User: What chemical problem does this site on a bacterial DUF1905 domain-containing protein pose for a minibinder?

Target: MRYNLRGKVWIYPGEAAWRFVNVSKQAARDIKENFGDSRRGFGSIPVTVKVGKTIWNTSIFPDSRSGTYLLPLKKEVRVEEGILAGKQLRYALTIRT

Starting binder: DKKEEEEILELFEEYEEEFEGYPPPPFFMSKEEARKEFKNFSLEDKIEFLRALRKIYEENPNKKKVEILIKYLGYKNYEEMLEELKDLEDEQQ

The two are predicted to dock like this:
Amino acid sequence: MRYNLRGKVWIYPGEAAWRFVNVSKQAARDIKENFGDSRRGFGSIPVTVKVGKTIWNTSIFPDSRSGTYLLPLKKEVRVEEGILAGKQLRYALTIRT
Amino acid sequence: DKKEEEEILELFEEYEEEFEGYPPPPFFMSKEEARKEFKNFSLEDKIEFLRALRKIYEENPNKKKVEILIKYLGYKNYEEMLEELKDLEDEQQ
């Protein structure tokens, strides 16, 4: 199942300065209903992500504050694709089962 | 606390390859929640995660950040973690 999504990039404050996007509420509900058996440690769900030309494997993580999932944006990908905090990001998620 | 959490976040960023597929817990859960989730890891996930911690601990001359994470997860020290890893590996066979 592939999800074509967009979200605003935000920064978790701190020296590590992690960047995230939240999965849309609609996609998060669908993932929770259909991929609960794909859940791994800390409630994570393994995904493959595509942004522009870059494809990488990571996980999304439940975010109880929003009721959605967080997608972390690793530094290497942010540099390669010019991903900036405060901007909208278009990305594709595929759940890895 | 915030300093402990910051060290853990930095460790996950520094060792992203070793932690691939696992988030830094302080982003989305309390310490108590992280300990509970870690206890509920599958045998395979727990072995995989602990092996990553062992590799980081033994390869990095600066042990401070990984010791913080080890204690954050509920171990007294690295030695206790290793004892559990050995027990889990034996259980897997």

Model: The binder has to cover aromatic side chains while accommodating nearby charges and exposed backbone. The target offers Tyr12, Trp18, Phe20, Phe42 and Phe61, alongside acidic Glu15 and basic Arg40, Lys74 and Arg96. Every structure and binding outcome here is computed, not measured. Edited residues belong to the binder, and their contact partners to the target.

User: What do Leu9→Met, Glu10→Met and Glu37→Lys do?

Model: Leu9 touches target Tyr12 and Trp18, Glu10 lies near the like-charged Glu15, and Glu37 rests on Phe42. The variant ranks about level with the start, which stays the current lead. Met9 adds packing on Trp18, Met10 meets Ala16 and Lys37 keeps Phe42, with no net benefit.

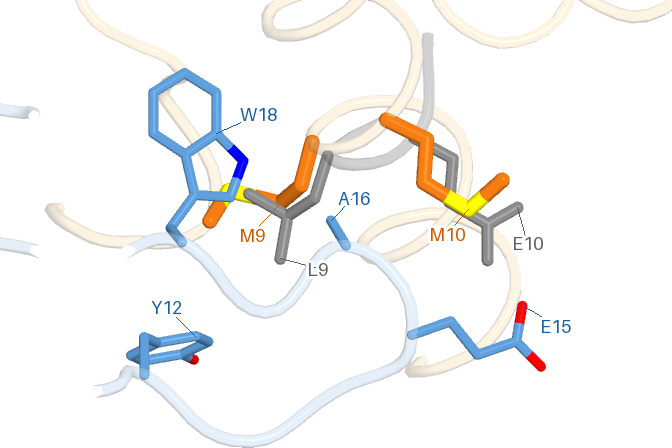
Leu9→Met and Glu10→Met near target Tyr12, Glu15, Ala16 and Trp18, with old side chains gray, new ones orange and target residues blue. The close-ups each come from a single predicted structure, whose polar contacts are dashed; a bond that most other predictions lack is treated as absent in the text.

User: What about Pro23→Arg, Pro25→Ile and Phe49→Trp?

Model: All three original residues contact target Phe42, and Pro23 also reaches Phe61. Predicted affinity is far lower. No reliable pose emerges; losing two prolines may loosen the binder's loop, or larger side chains may crowd Phe42.

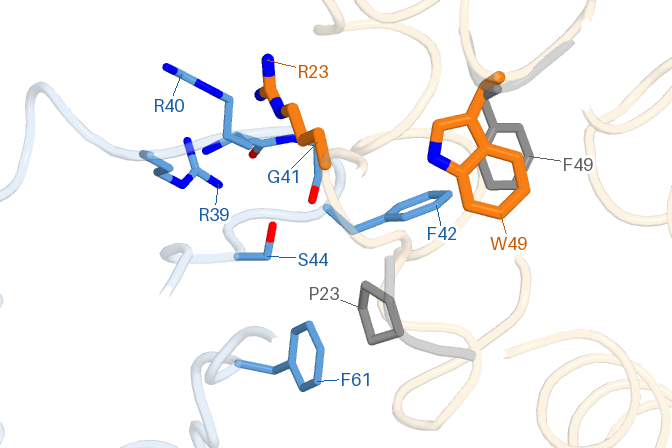
Pro23→Arg and Phe49→Trp overlaid on the earlier pose, near target Phe42 and Phe61.

User: And Glu5→Gln, Glu10→Val, Pro24→Arg and Leu73→Phe?

Model: Glu5 has no steady partner, Glu10 neighbors target Glu15, Pro24 lies against Trp18, and Leu73 grazes Phe42. The ranking is essentially unchanged. In a shifted pose, Val10 meets Ala16, Arg24 meets Phe61 and Phe73 meets Phe42, but other contacts with both rings disappear, perhaps cancelling the gains.

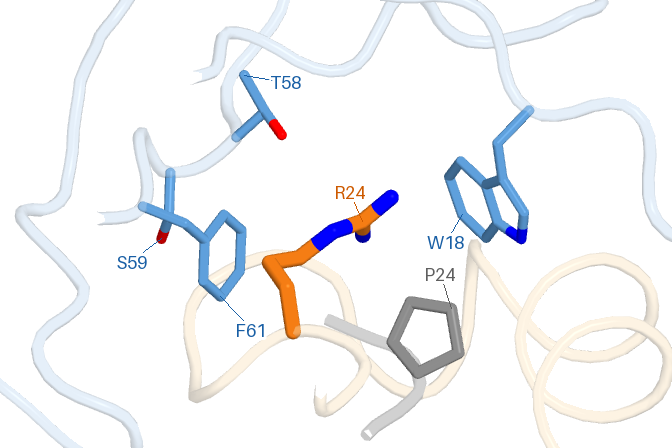
Pro24→Arg near target Trp18 and Phe61, with the old binder overlaid on the new pose.

User: How do Pro24→Lys, Phe27→Gln, Glu37→Asp and Leu73→Met fare?

Model: Pro24 touches target Trp18, Phe27 covers Tyr12 and Phe20, and Glu37 and, faintly, Leu73 touch Phe42. This design ranks far lower. Its placement is uncertain. Polar glutamine may be a poor cover for the aromatic patch, though four edits share the result.

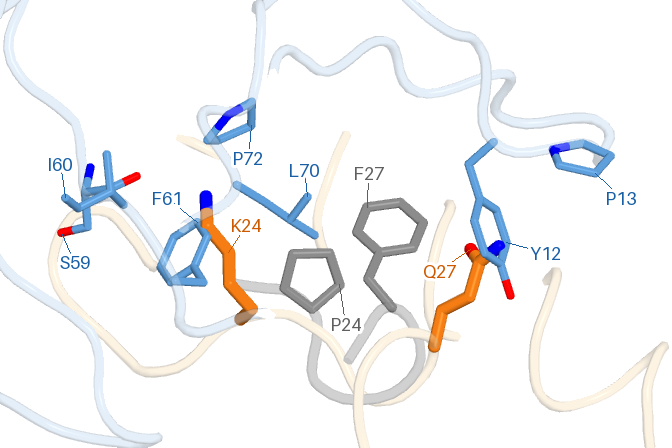
Phe27→Gln and Pro24→Lys overlaid on the earlier pose, near target Tyr12, Phe61 and Leu70.

User: What happens with Glu10→Lys, Phe27→Leu and Asp87→Lys?

Model: Glu10 faces target Glu15, Phe27 sits on Tyr12 and Phe20, and Asp87 has no steady contact. The variant is predicted to bind better and becomes the current lead. Lys10 forms a salt bridge with Glu15, Leu27 adds Trp18 to its partners, and Lys87 stays uninvolved. Turning repulsion into attraction and fitting the rings more closely could both help.

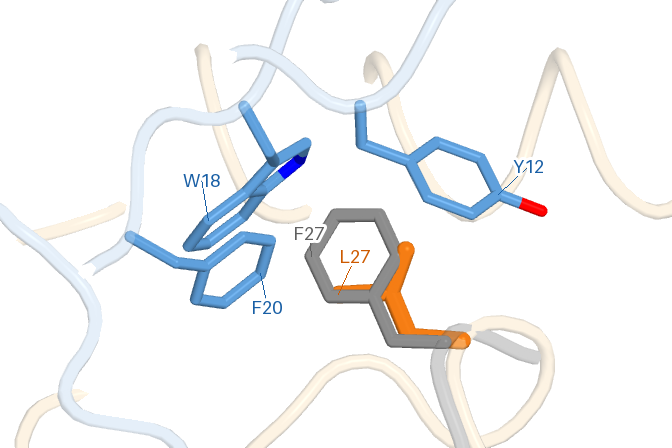
Phe27→Leu among target Tyr12, Trp18 and Phe20.

User: How about Leu9→Ala, Glu13→Gln, Glu16→Tyr and Phe28→Leu?

Model: Leu9 contacts target Tyr12 and Trp18, Glu13 touches Trp18, Glu16 touches Lys74, and Phe28 brushes Phe42 and Pro62. Predicted affinity holds about steady, so the current lead stays. Gln13 hydrogen-bonds to Ala16's backbone, Tyr16 reaches Trp18 and Leu28 meets Phe61. Ala9 keeps its backbone bond to Trp18 but loses Tyr12, and such losses may offset the gains.

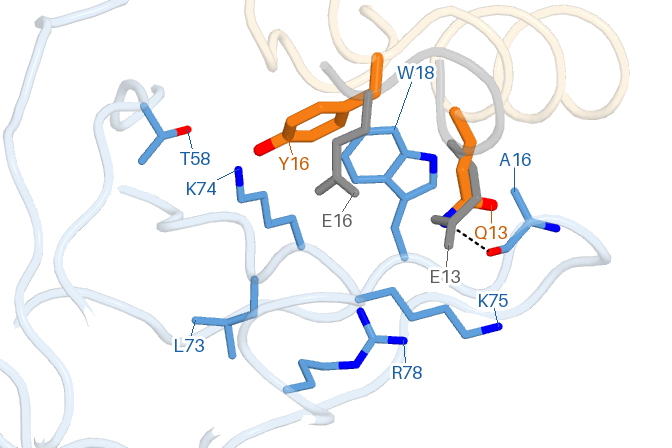
Glu16→Tyr and Glu13→Gln near target Ala16, Trp18 and Lys74.

User: What comes of Glu20→Pro, Glu37→Ala and Asp45→Trp?

Model: Glu20 lies against target Asn57, Glu37 against Phe42, and Asp45 pairs with Arg40. The design is predicted to bind far worse. No dependable pose is found. Tryptophan cannot keep the salt bridge, and proline restricts the backbone, so either could be responsible.

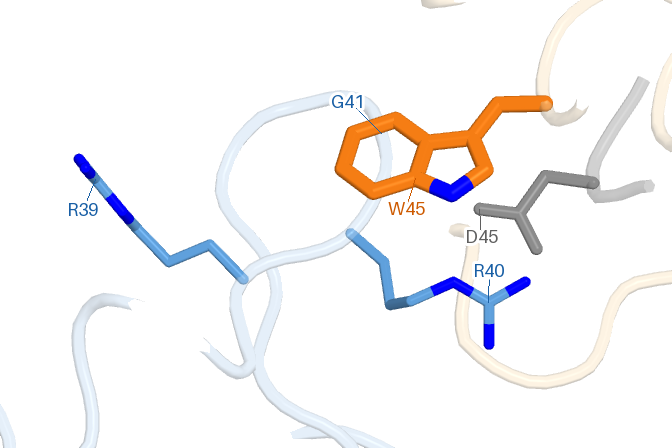
Asp45→Trp beside target Arg39, Arg40 and Gly41.

User: And Gly21→Lys, Pro25→Val and Glu37→Lys?

Model: Gly21's backbone bonds to target Ser59, while Pro25 and Glu37 touch Phe42. This combination ranks higher and takes over as the current lead. Val25 and Lys37 keep Phe42, and Lys21's backbone bonds to Ser44, despite the positive Arg40 nearby. Binder Glu20 now pairs backbone to backbone with Ser59, and binder Glu17 bridges to Lys74, suggesting a better seated loop.

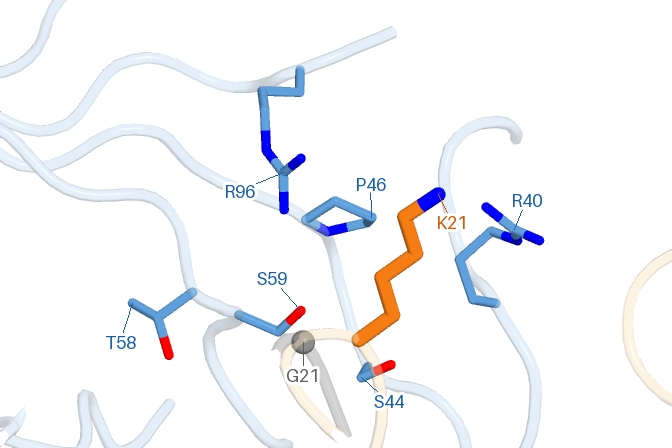
Gly21→Lys near target Arg40, Ser44 and Ser59.

User: What follows from Glu13→Asp, Phe28→Tyr and Ala34→Leu?

Model: Glu13 touches target Ala16 and Trp18, Phe28 now nestles among Phe20, Phe61 and Leu70, and Ala34 skims Phe42. The ranking drops far lower. Leu34 gains Phe42, but Asp13 keeps only Trp18, and Tyr28 only Leu70. The added hydroxyl may be unwelcome in that nonpolar patch.

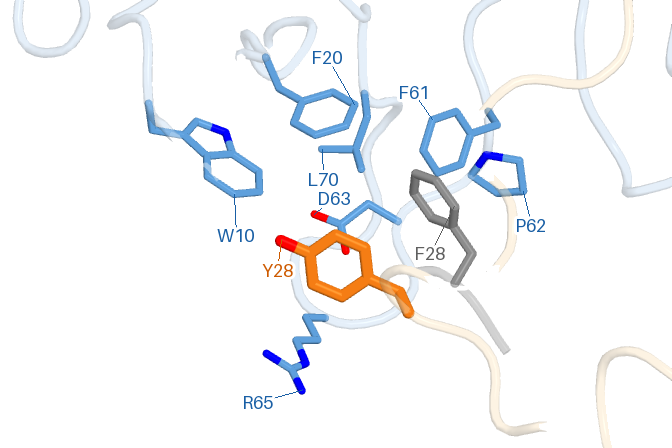
Phe28→Tyr near target Phe20, Phe61 and Leu70.

User: What does Glu17→Asp do alone?

Model: Glu17 bridges to target Lys74 but also sits near Glu76. Predicted affinity is higher, making this the current lead. Asp17 keeps the bridge without approaching Glu76, and binder Glu16 gains Trp18. The shorter acid probably preserves the attraction while shedding repulsion.

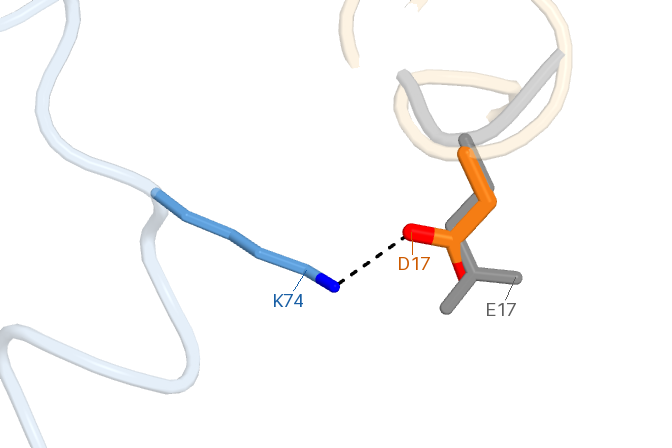
Glu17→Asp beside target Lys74.

User: What about Phe38→Leu, Phe41→Met, Leu53→Ile and Asn60→Ser?

Model: Both phenylalanines touch target Phe42, and Phe41 also covers Gly41; the other two have no steady partners. The variant ranks higher and is carried forward as the current lead. Met41 keeps both contacts, Leu38 only grazes Phe42, and binder Asp45 gains packing on Gly41. Less bulk may let this target loop settle in, though no edit is isolated.

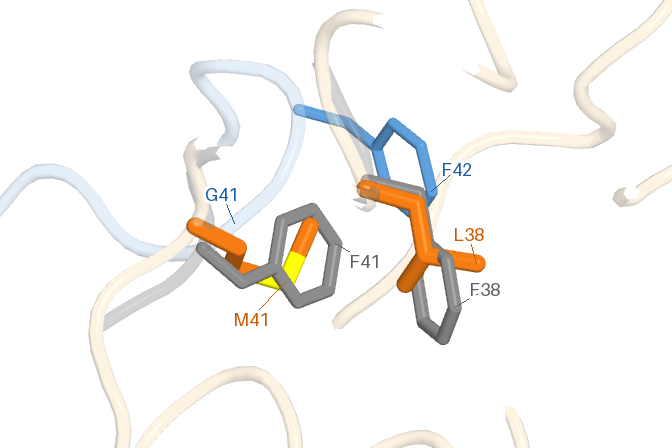
Phe41→Met and Phe38→Leu near target Gly41 and Phe42.

User: And Pro23→Asp by itself?

Model: Pro23 lies against target Phe42 and Phe61. Binding is predicted to be far worse. Asp23 hydrogen-bonds to Ser44 and Phe42's backbone, but the pose shifts and binder Asp17 loses Lys74. Polar bonds apparently cannot replace proline's rigidity and nonpolar packing.

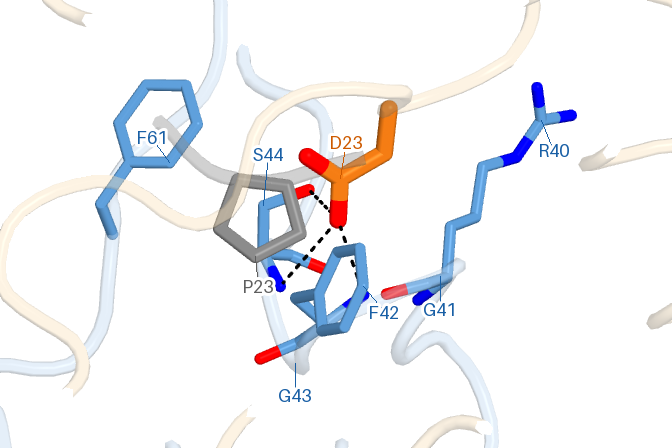
Pro23→Asp near target Phe42, Ser44 and Phe61, with the old binder overlaid on the new pose.

User: How do Glu20→Pro, Lys21→Gly, Leu27→Phe and Asp45→Glu turn out?

Model: Glu20 binds target Ser59 and Arg96, Lys21 bonds to Ser44, Leu27 touches Tyr12, Trp18 and Phe20, and Asp45 meets Arg40 and Gly41. Together the edits rank far lower. Gly21 keeps Ser44 and Phe27 adds Leu70, but Glu45 loses Arg40 and Pro20 has no steady contact. Proline lacks both a backbone NH and a charge, plausibly explaining part of the drop.

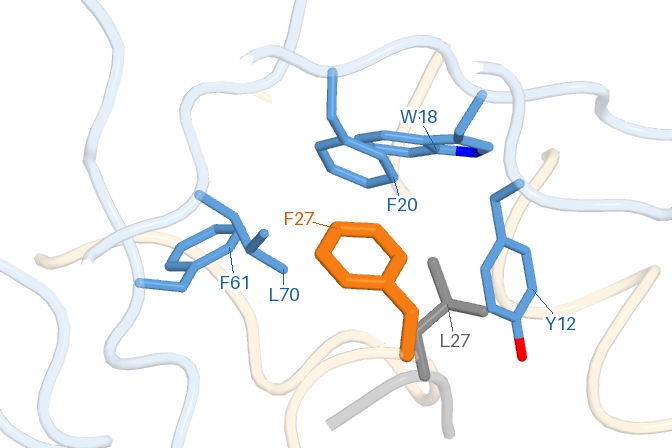
Leu27→Phe near target Tyr12, Trp18, Phe20 and Leu70.

User: What of Leu27→Phe, Met41→Phe and Asp45→Ala?

Model: Leu27 covers target Tyr12, Trp18 and Phe20, Met41 covers Gly41 and Phe42, and Asp45 touches Arg40 and bonds to Gly41's backbone. Predicted affinity falls far lower. Phe41 keeps its partners, Phe27 trades Trp18 for Trp10 and Leu70, and Ala45 hardly reaches Gly41. The lost hydrogen bond and added bulk are both suspects.

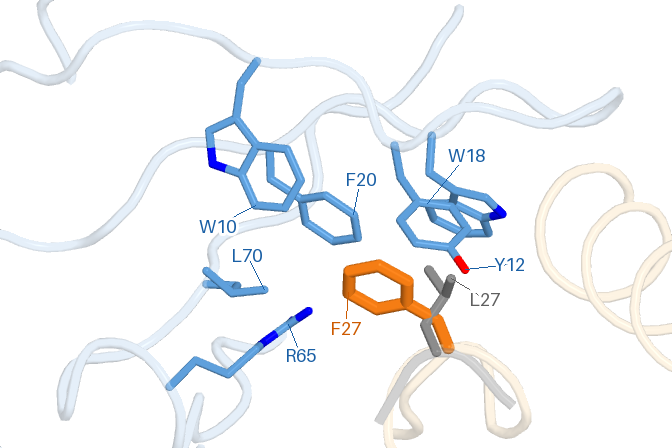
Leu27→Phe near target Trp10, Tyr12, Trp18, Phe20 and Leu70.

User: And Glu6→Arg, Glu20→Thr and Leu38→Met?

Model: Glu6 bonds to the backbone of target Glu15 and Ala16, Glu20 holds Ser59 and Arg96, and Leu38 brushes Phe42. The result ranks far lower. Met38 changes little, Arg6 swaps those bonds for a salt bridge with Glu15, and Thr20 keeps Ser59 but loses Arg96. The new charge pair seems not to repay these losses.

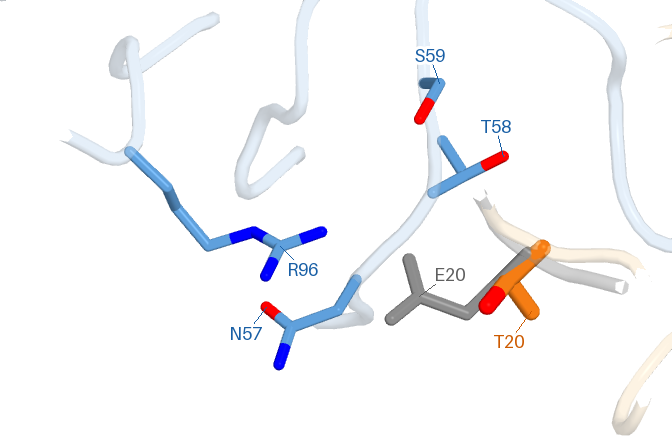
Glu20→Thr near target Ser59 and Arg96.

User: What do Lys21→Gly, Arg35→Gln and Met41→Ala do?

Model: Lys21 bonds to target Ser44, Arg35 has no steady partner, and Met41 rests on Gly41 and Phe42. This design is predicted to bind far worse. Gly21 keeps its bond, but Ala41 loses both contacts and binder Glu20 releases Ser59. A floppier loop and an underfilled spot beside Phe42 may both contribute.

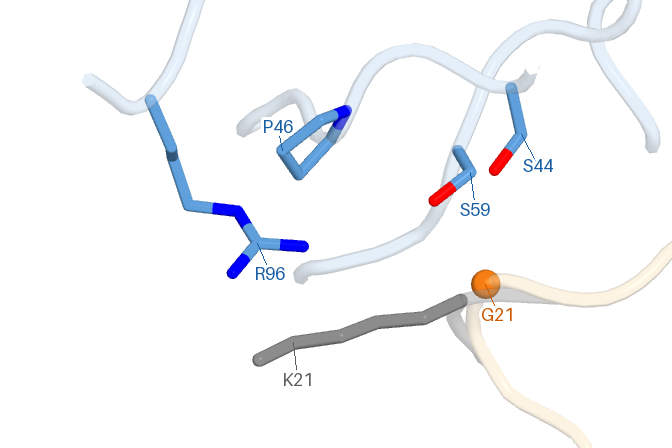
Lys21→Gly near target Ser44, Ser59 and Arg96.

User: Which design is best overall?

Model: The one from the round with Phe38→Leu, Phe41→Met, Leu53→Ile and Asn60→Ser. It also carries Glu10→Lys, Asp87→Lys, Phe27→Leu, Gly21→Lys, Pro25→Val, Glu37→Lys and Glu17→Asp, and ranks far higher than the start, with a confidently predicted interface.

Final binder: DKKEEEEILKLFEEYEDEFEKYPPVPLFMSKEEARKKLKNMSLEDKIEFLRAIRKIYEESPNKKKVEILIKYLGYKNYEEMLEELKKLEDEQQ

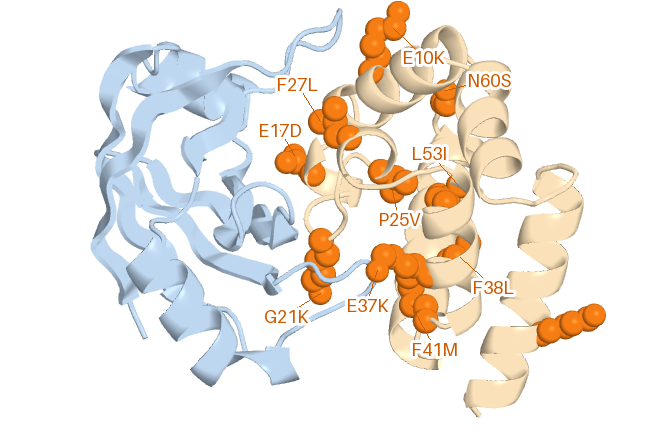
The final complex, with the target pale blue, the binder pale orange and side chains that differ from the start as orange spheres.

User: What does this target want from a binder?

Model: The predictions favor a closely fitted nonpolar center: binder Pro23 against target Phe42 and Phe61, Leu27 against Tyr12, Trp18 and Phe20, Phe28 against Phe20, Phe61 and Leu70, and Val25, Met41 and Phe49 around Phe42.

At the edges, they favor binder Lys10 facing target Glu15, a short acid at 17 facing Lys74, and Glu20 engaging Arg96 and Ser59. Binder Glu6, Lys21 and Asp45 supply further hydrogen bonds involving backbone.

They disfavor charge at binder position 23 and, less certainly, proline at 20, a return to glycine at 21, polar groups at 27 or 28, alanine at 41 and replacing Asp45. Only the aspartate edits at 17 and 23 stand alone; the other preferences are inferred from combinations.